Student: The target is an ArsR family transcriptional regulator from Bacillota.

Target sequence: MGNSEEKLDYYFKVLSNRIRRNILLLLEEESLCAGDIIKHFDLTGATISYHLKVLTKSKILVRKKQGLTVYYSLNQPEWEYIKNWFKCG

Starting minibinder sequence: EPISKEELLERLRRLARRRPSSKELLLLMGGIYELMEMGKISREIFRKIFRIFQEADEKSIRAALREVERIIEEV

Modelled complex:
Amino acid sequence: MGNSEEKLDYYFKVLSNRIRRNILLLLEEESLCAGDIIKHFDLTGATISYHLKVLTKSKILVRKKQGLTVYYSLNQPEWEYIKNWFKCG
Amino acid sequence: EPISKEELLERLRRLARRRPSSKELLLLMGGIYELMEMGKISREIFRKIFRIFQEADEKSIRAALREVERIIEEV
Repeated sequence: MGNSEEKLDYYFKVLSNRIRRNILLLLEEESLCAGDIIKHFDLTGATISYHLKVLTKSKILVRKKQGLTVYYSLNQPEWEYIKNWFKCG
Repeated sequence: EPISKEELLERLRRLARRRPSSKELLLLMGGIYELMEMGKISREIFRKIFRIFQEADEKSIRAALREVERIIEEV
């Protein structure tokens, strides 16, 4: 994550996995807890949790605790940074 | 299951019919990166594709998508 080219390459690598791409599509307009995310996939909870950890460590997603439940959502500041990679909107 | 060349080409064609969002381009680049990790394209080709999309604006993005389609067809 040293320079902007290295940071961009890291994001592309994080998104090189279909499950992680589909998690992002699921979270486009809302926050969901891990349990609700898991329901959209024919995969184990452990597998989905692993991908959520990868996405959170990359700062593409953020975690927010509301009561006893943790919710995942898109990290809006990072998405604003990412949209400036492209001129088309 | 990993992305296929055919799936990627279909996605490129669909996006070329309309103006894609930056999010759609990001996800497309993720799929192309997956193809590179599978050994189907070189890092040099990946970087060429990214530059094509970076240099495209609202008026040229559809032509850029068609150029990238041709590149992917040849790999």

All structures and binding changes here are computer predictions, not laboratory measurements.

How is E1A+Y33F+E37N predicted to fare against the starting design, our incumbent?

Tutor: About equally, so the incumbent stays. At the binder's N-terminus, Ala1 keeps the backbone hydrogen bond to target Arg18. In helix 2, Asn37 still hydrogen-bonds to target Ser16. Phe33 loses the tyrosine's hydrogen bond to target Asp9 but still lies against the target's Asp9, Phe12, Lys13 and Ser16, suggesting that the ring matters more than its hydroxyl.

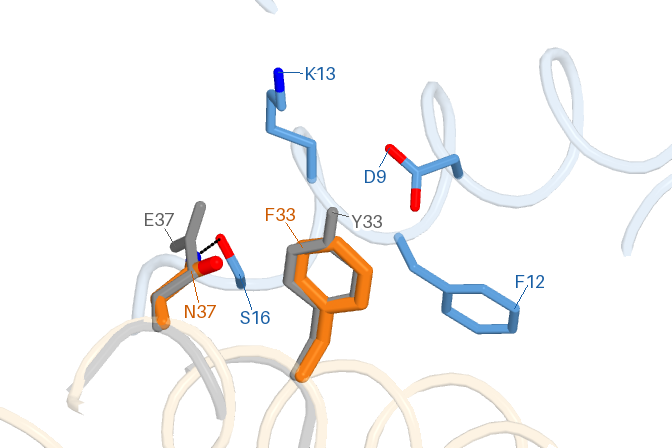
Y33F and E37N beside target Asp9, Phe12, Lys13 and Ser16, with old side chains gray, new ones orange and target residues blue. Here and below, any dashes link polar atoms that lie close in one sampled model; some don't hold up in repeat predictions, and the text doesn't count them.

Student: Would K23R+Y33F+E55L be expected to bind better or worse than the incumbent?

Tutor: Neither; it is predicted to be about the same and is not kept. In binder helix 2, Arg23 preserves lysine's positive charge, its salt bridge to target Glu28 and its contact with target Trp79. Phe33 behaves as before, and position 55 in helix 3 only grazes target Lys87 either way.

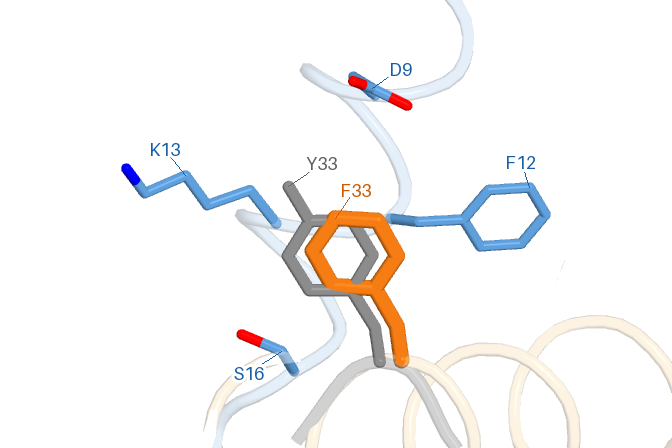
Y33F with target Asp9, Phe12, Lys13 and Ser16.

Student: Would L25K+F53R+I61V strengthen the modelled grip?

Tutor: No, the predicted grip is far weaker, with no reliable placement on the target. The binder's Leu25, Phe53 and Ile61, from helices 2, 3 and 4, together cover target Phe86 and Cys88. Putting positive charges into this nonpolar patch is plausibly costly, though no single replacement can be blamed.

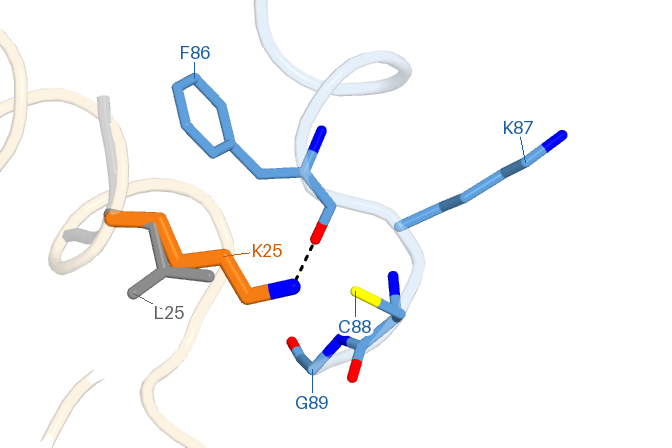
L25K near target Phe86, Lys87, Cys88 and Gly89.

Student: True or false: E1Q+P2A+E34I would boost predicted affinity.

Tutor: False; predicted affinity drops sharply. In binder helix 2, Ile34 still touches target Ser16 but cannot make glutamate's salt bridge to target Arg21. The binder's N-terminal loop loses its backbone hydrogen bonds to target Arg18, and binder Glu7 and Glu37 lose their links to target Arg18 and Ser16. This polar network probably helps anchor the binder.

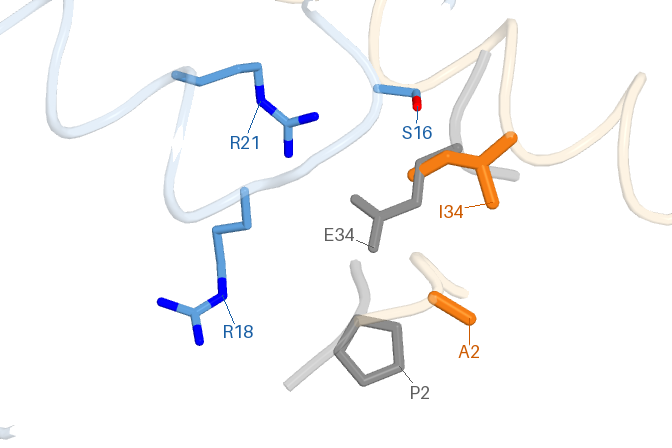
E34I and P2A with target Ser16, Arg18 and Arg21.

Student: Can you tell me whether E34Y+R43I+F50Y improves or worsens predicted binding?

Tutor: It worsens it greatly in the model. Binder Tyr34 gives up the salt bridge to target Arg21, and Ile43 in helix 3 gives up the one to target Asp9. Further along that helix, Tyr50 keeps phenylalanine's contacts with target Leu8, Phe12 and Phe86. The lost charge pairs are the likelier cause, although the added hydroxyl could also contribute.

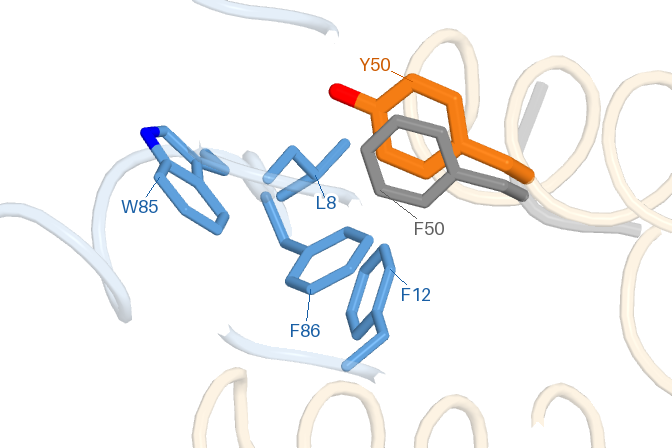
F50Y with target Leu8, Phe12, Trp85 and Phe86.

Student: Does L25K+Y33R+E34D retain, exceed or fall short of the incumbent's computed binding?

Tutor: It falls far short, and the model finds no trustworthy bound arrangement. All these replacements are in binder helix 2. Lysine brings charge where leucine met target Phe86, arginine removes the ring lying on target Phe12, and aspartate may be too short to reach target Arg21. Any of these could be responsible.

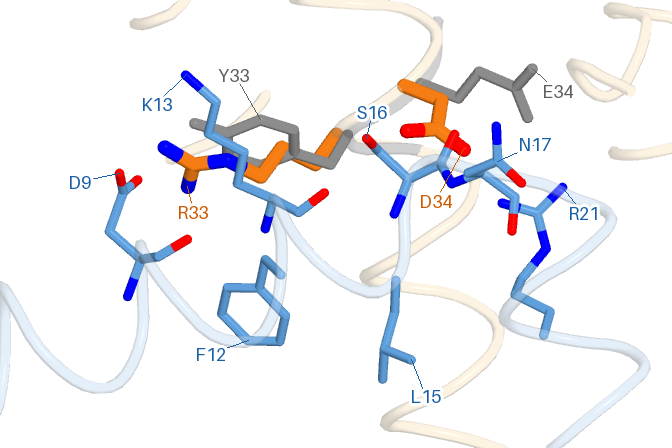
Y33R and E34D, laid onto the earlier design's pose, with target Asp9, Phe12, Lys13, Ser16 and Arg21.

Student: Briefly, how does I3P+R19M+Y33E fare against the incumbent?

Tutor: It is predicted to fare worse. Binder Glu33 still touches target Phe12 and Ser16 but loses Asp9 and Lys13. Since phenylalanine was tolerated here, the missing ring or an acid near target Asp9 may be the trouble. In the binder's loops, Pro3 remains marginal, Met19 drops a faint contact with target Cys88, and Pro2 loses its backbone hydrogen bond to target Arg18.

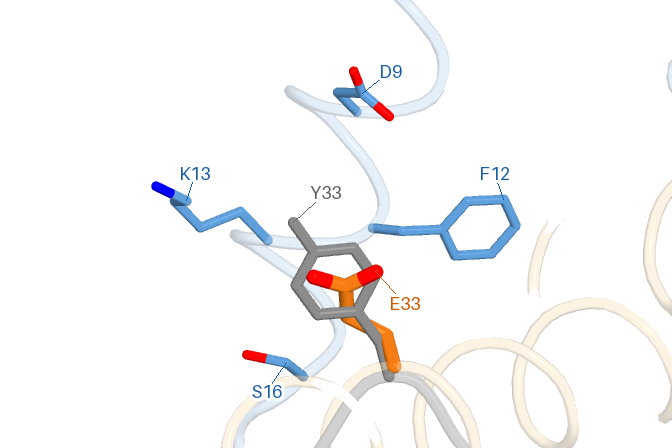
Y33E with target Asp9, Phe12, Lys13 and Ser16.

Student: Would E7D+S22D+Q54I bind better or worse in the model?

Tutor: Far worse, by prediction. In binder helix 1, the shorter Asp7 loses the salt bridge to target Arg18, and binder Pro2 lets go of that arginine too. In helix 2, Asp22 gains a salt bridge to target Lys87 but loses serine's contact with target Phe86 and hydrogen bond to target Gly89's backbone. Ile54 in helix 3 newly meets both those residues. The gains apparently do not cover the losses.

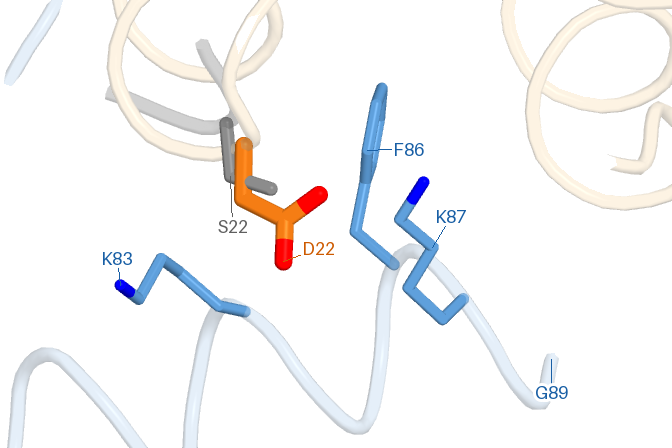
S22D with target Lys83, Phe86, Lys87 and Gly89.

Student: Would M29V+E34V+R43L tighten the predicted hold?

Tutor: No, it is predicted to loosen greatly, leaving no dependable pose. Binder Val34 and Leu43 cannot form the salt bridges to target Arg21 and Asp9. In helix 2, Val29 is shorter than the methionine that rested on target Phe12, and its branching suits a helix less well. The effects cannot be separated.

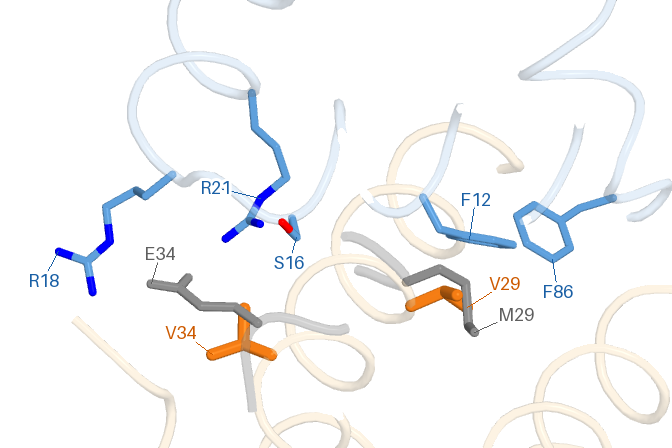
E34V and M29V with target Phe12, Ser16, Arg18, Arg21 and Phe86.

Student: True or false: K23R+L25G+L27A would raise computed affinity.

Tutor: False; computed affinity falls steeply and the binder shifts. In its helix 2, Gly25 hardly reaches target Phe86 and Cys88, while Ala27 loses target Leu25 and only brushes target Arg21. Binder Arg23 leaves target Glu28 and Trp79 for target Leu25, and the links to target Arg18 break. Since K23R was tolerated earlier, removing the leucines' bulk is the likelier cause.

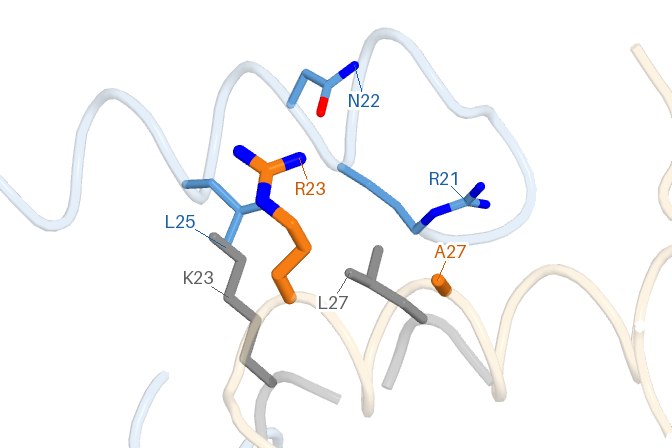
K23R and L27A, with the old binder laid onto the new pose, near target Arg21, Asn22 and Leu25.

Student: Does R43K+D57W+I61Y improve or worsen modelled binding?

Tutor: It worsens it in the prediction. Binder Lys43 keeps the salt bridge to target Asp9, and Trp57, in a loop, merely skims target Phe86 and Lys87. Tyr61 loses isoleucine's contact with target Cys88, and binder Ser22 releases target Phe86 and Gly89. The larger rings may fit poorly around the target's tail.

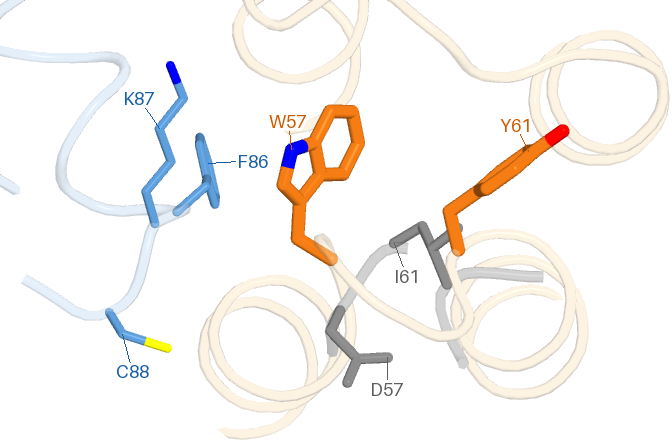
D57W and I61Y with target Phe86, Lys87 and Cys88.

Student: Determine whether L26A+F50W+Q54E retains, exceeds or falls short of the incumbent's predicted binding.

Tutor: It is predicted to exceed it and becomes the incumbent. Binder Trp50 keeps target Leu8 and Phe12, leaves Phe86, and adds Glu5, Asp9 and Trp85. Binder Glu54 rests on target Trp85 and makes a backbone hydrogen bond with target Lys87, despite sitting near the like-charged target Glu5. Binder Phe53 now meets Trp85 too.

In helix 2, Ala26 largely withdraws from leucine's pocket of target Phe12, Leu15, Trp79, Ile82 and Trp85. The smaller residue may allow repacking around the broader tryptophan, but the credit belongs to the combination.

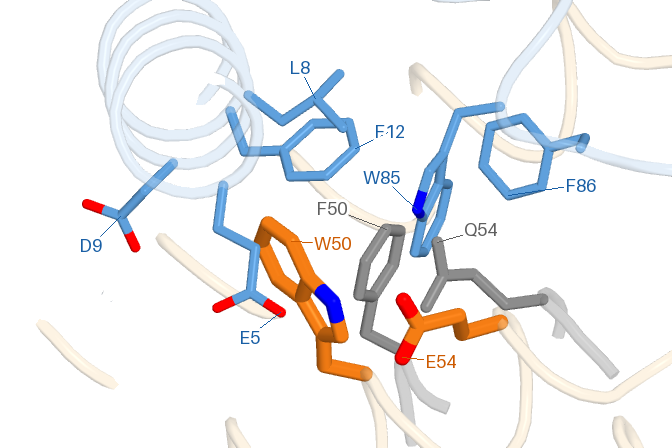
F50W and Q54E with target Glu5, Leu8, Asp9, Phe12, Trp85 and Phe86.

Student: How does L25F+W50V+F53V compare with that incumbent?

Tutor: It is predicted to fare much worse. Binder Val50 retains only target Trp85 from tryptophan's broad footprint. Binder Arg47 loses a salt bridge to target Glu5, and binder Glu54 its hydrogen bond to target Lys87. Binder Phe25 still meets target Phe86, while Val53 touches both Trp85 and Phe86. Losing the large ring at 50 seems the strongest explanation.

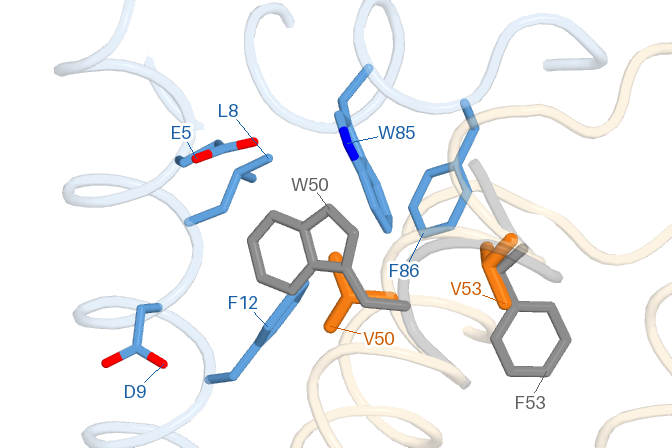
W50V and F53V with target Leu8, Phe12, Trp85 and Phe86.

Student: Would A26G+G30A+E37I be expected to bind better or worse?

Tutor: Much worse in the model, with no convincing docked position. Glycine at 26 may destabilize binder helix 2, and alanine at 30 may crowd target Phe12, Leu15 and Ser16. Binder Ile37 cannot reproduce glutamate's salt bridge to target Lys13 or hydrogen bond to target Ser16. Which matters most is unresolved.

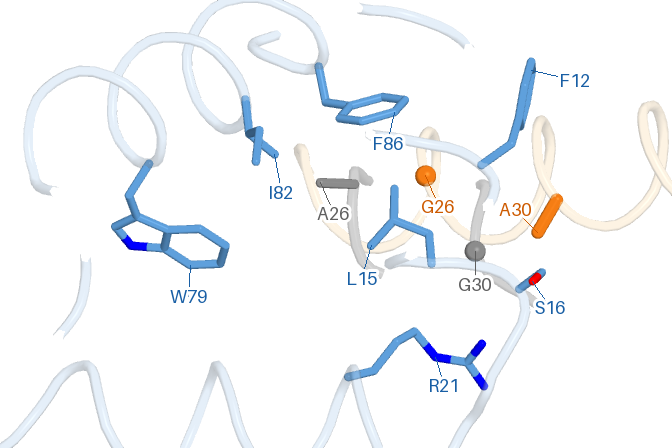
G30A and A26G with target Phe12, Leu15, Ser16, Arg21 and Trp79.

Student: Would K23Q+D57G+E58A strengthen the computed grip?

Tutor: No, predicted binding stays roughly level, and the incumbent stands. Binder Gln23 loses the salt bridge to target Glu28 and the contact with target Leu25, but still lies against Glu28 and Trp79. Binder loop positions 57 and 58 remain peripheral, and binder Glu54 loses its hydrogen bond to target Lys87. Both polar links appear dispensable here.

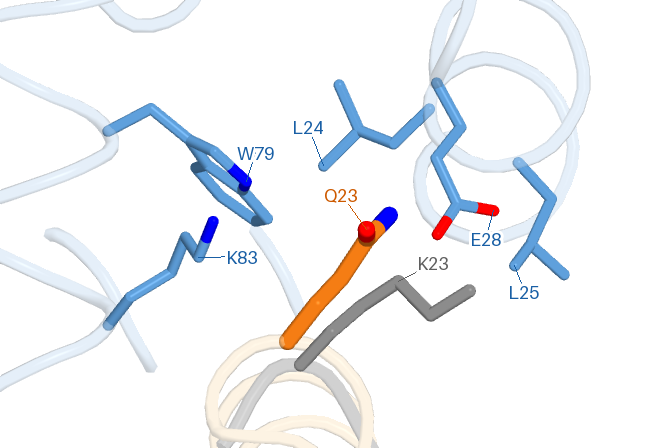
K23Q with target Leu25, Glu28 and Trp79.

Student: True or false: E1D+L25S+W50E would increase predicted affinity.

Tutor: False; predicted affinity plunges, and no credible complex emerges. Binder Glu50 puts an acid where tryptophan covered target Leu8, Phe12 and Trp85, close to the acidic Glu5 and Asp9. Binder Ser25 offers target Phe86 little nonpolar surface. Both seem likelier culprits than E1D, since position 1 binds through its backbone.

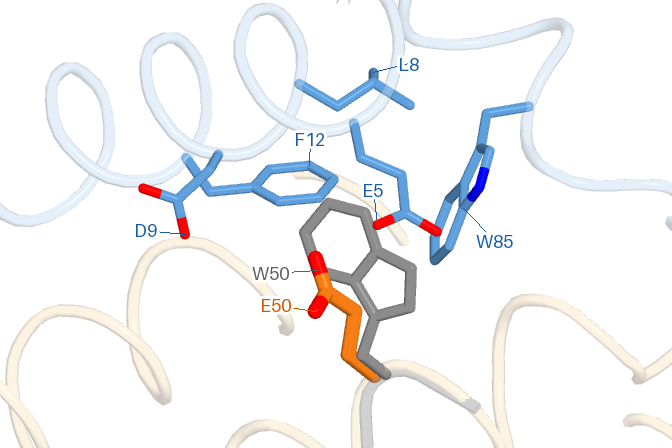
W50E, laid onto the earlier design's pose, with target Glu5, Leu8, Asp9, Phe12 and Trp85.

Student: Can you tell me whether K23R+L27F+V75A improves or worsens computed binding?

Tutor: It improves it in the prediction and becomes the incumbent. Binder Phe27 keeps target Arg21 and trades target Leu25 for Leu15, Leu24 and Trp79, plausibly filling that nonpolar pocket more fully. Binder Arg23 preserves the salt bridge to target Glu28, and C-terminal position 75 has no lasting target contact either way. Phe27 is the likeliest contributor, though no step isolates it.

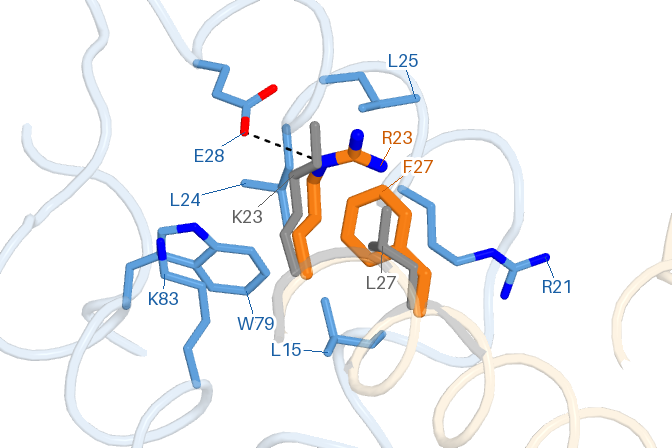
K23R and L27F with target Leu15, Arg21, Leu24, Leu25, Glu28 and Trp79.

Student: Which design is best overall?

Tutor: This incumbent, carrying L26A+F50W+Q54E and K23R+L27F+V75A. It is predicted to bind far better than the start, with a confidently modelled interface.

Final sequence: EPISKEELLERLRRLARRRPSSRELAFLMGGIYELMEMGKISREIFRKIWRIFEEADEKSIRAALREVERIIEEA

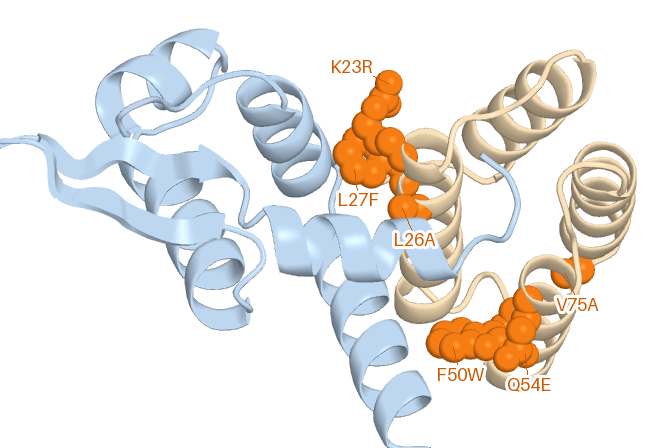
The final complex, with the target pale blue, the binder pale orange and side chains that differ from the start as orange spheres.

Student: What does this target want from a binder?

Tutor: The predictions favor well-placed rings on helices 2 and 3: Trp50 against target Leu8, Phe12 and Trp85, Phe27 against target Leu15, Leu24 and Trp79, and tyrosine or phenylalanine at 33 over target Phe12. A small alanine at 26 accompanies this arrangement. They also favor keeping the binder's nonpolar Leu25, Met29, Phe53 and Ile61 around target Phe12, Trp85, Phe86 and Cys88.

Around that core, they favor complementary charges: binder Glu7 with target Arg18, Glu34 with target Arg21, and Arg43 with target Asp9. Binder position 23 tolerates lysine, arginine or glutamine.

They disfavor charges at binder positions 25, 33, 50 and 53, shrinking 27 or 50, and shortening or neutralizing those glutamates. Every variant replacing binder Leu25 or Glu34 is predicted to fare far worse, though replacements always come in groups, so each position's role remains an inference.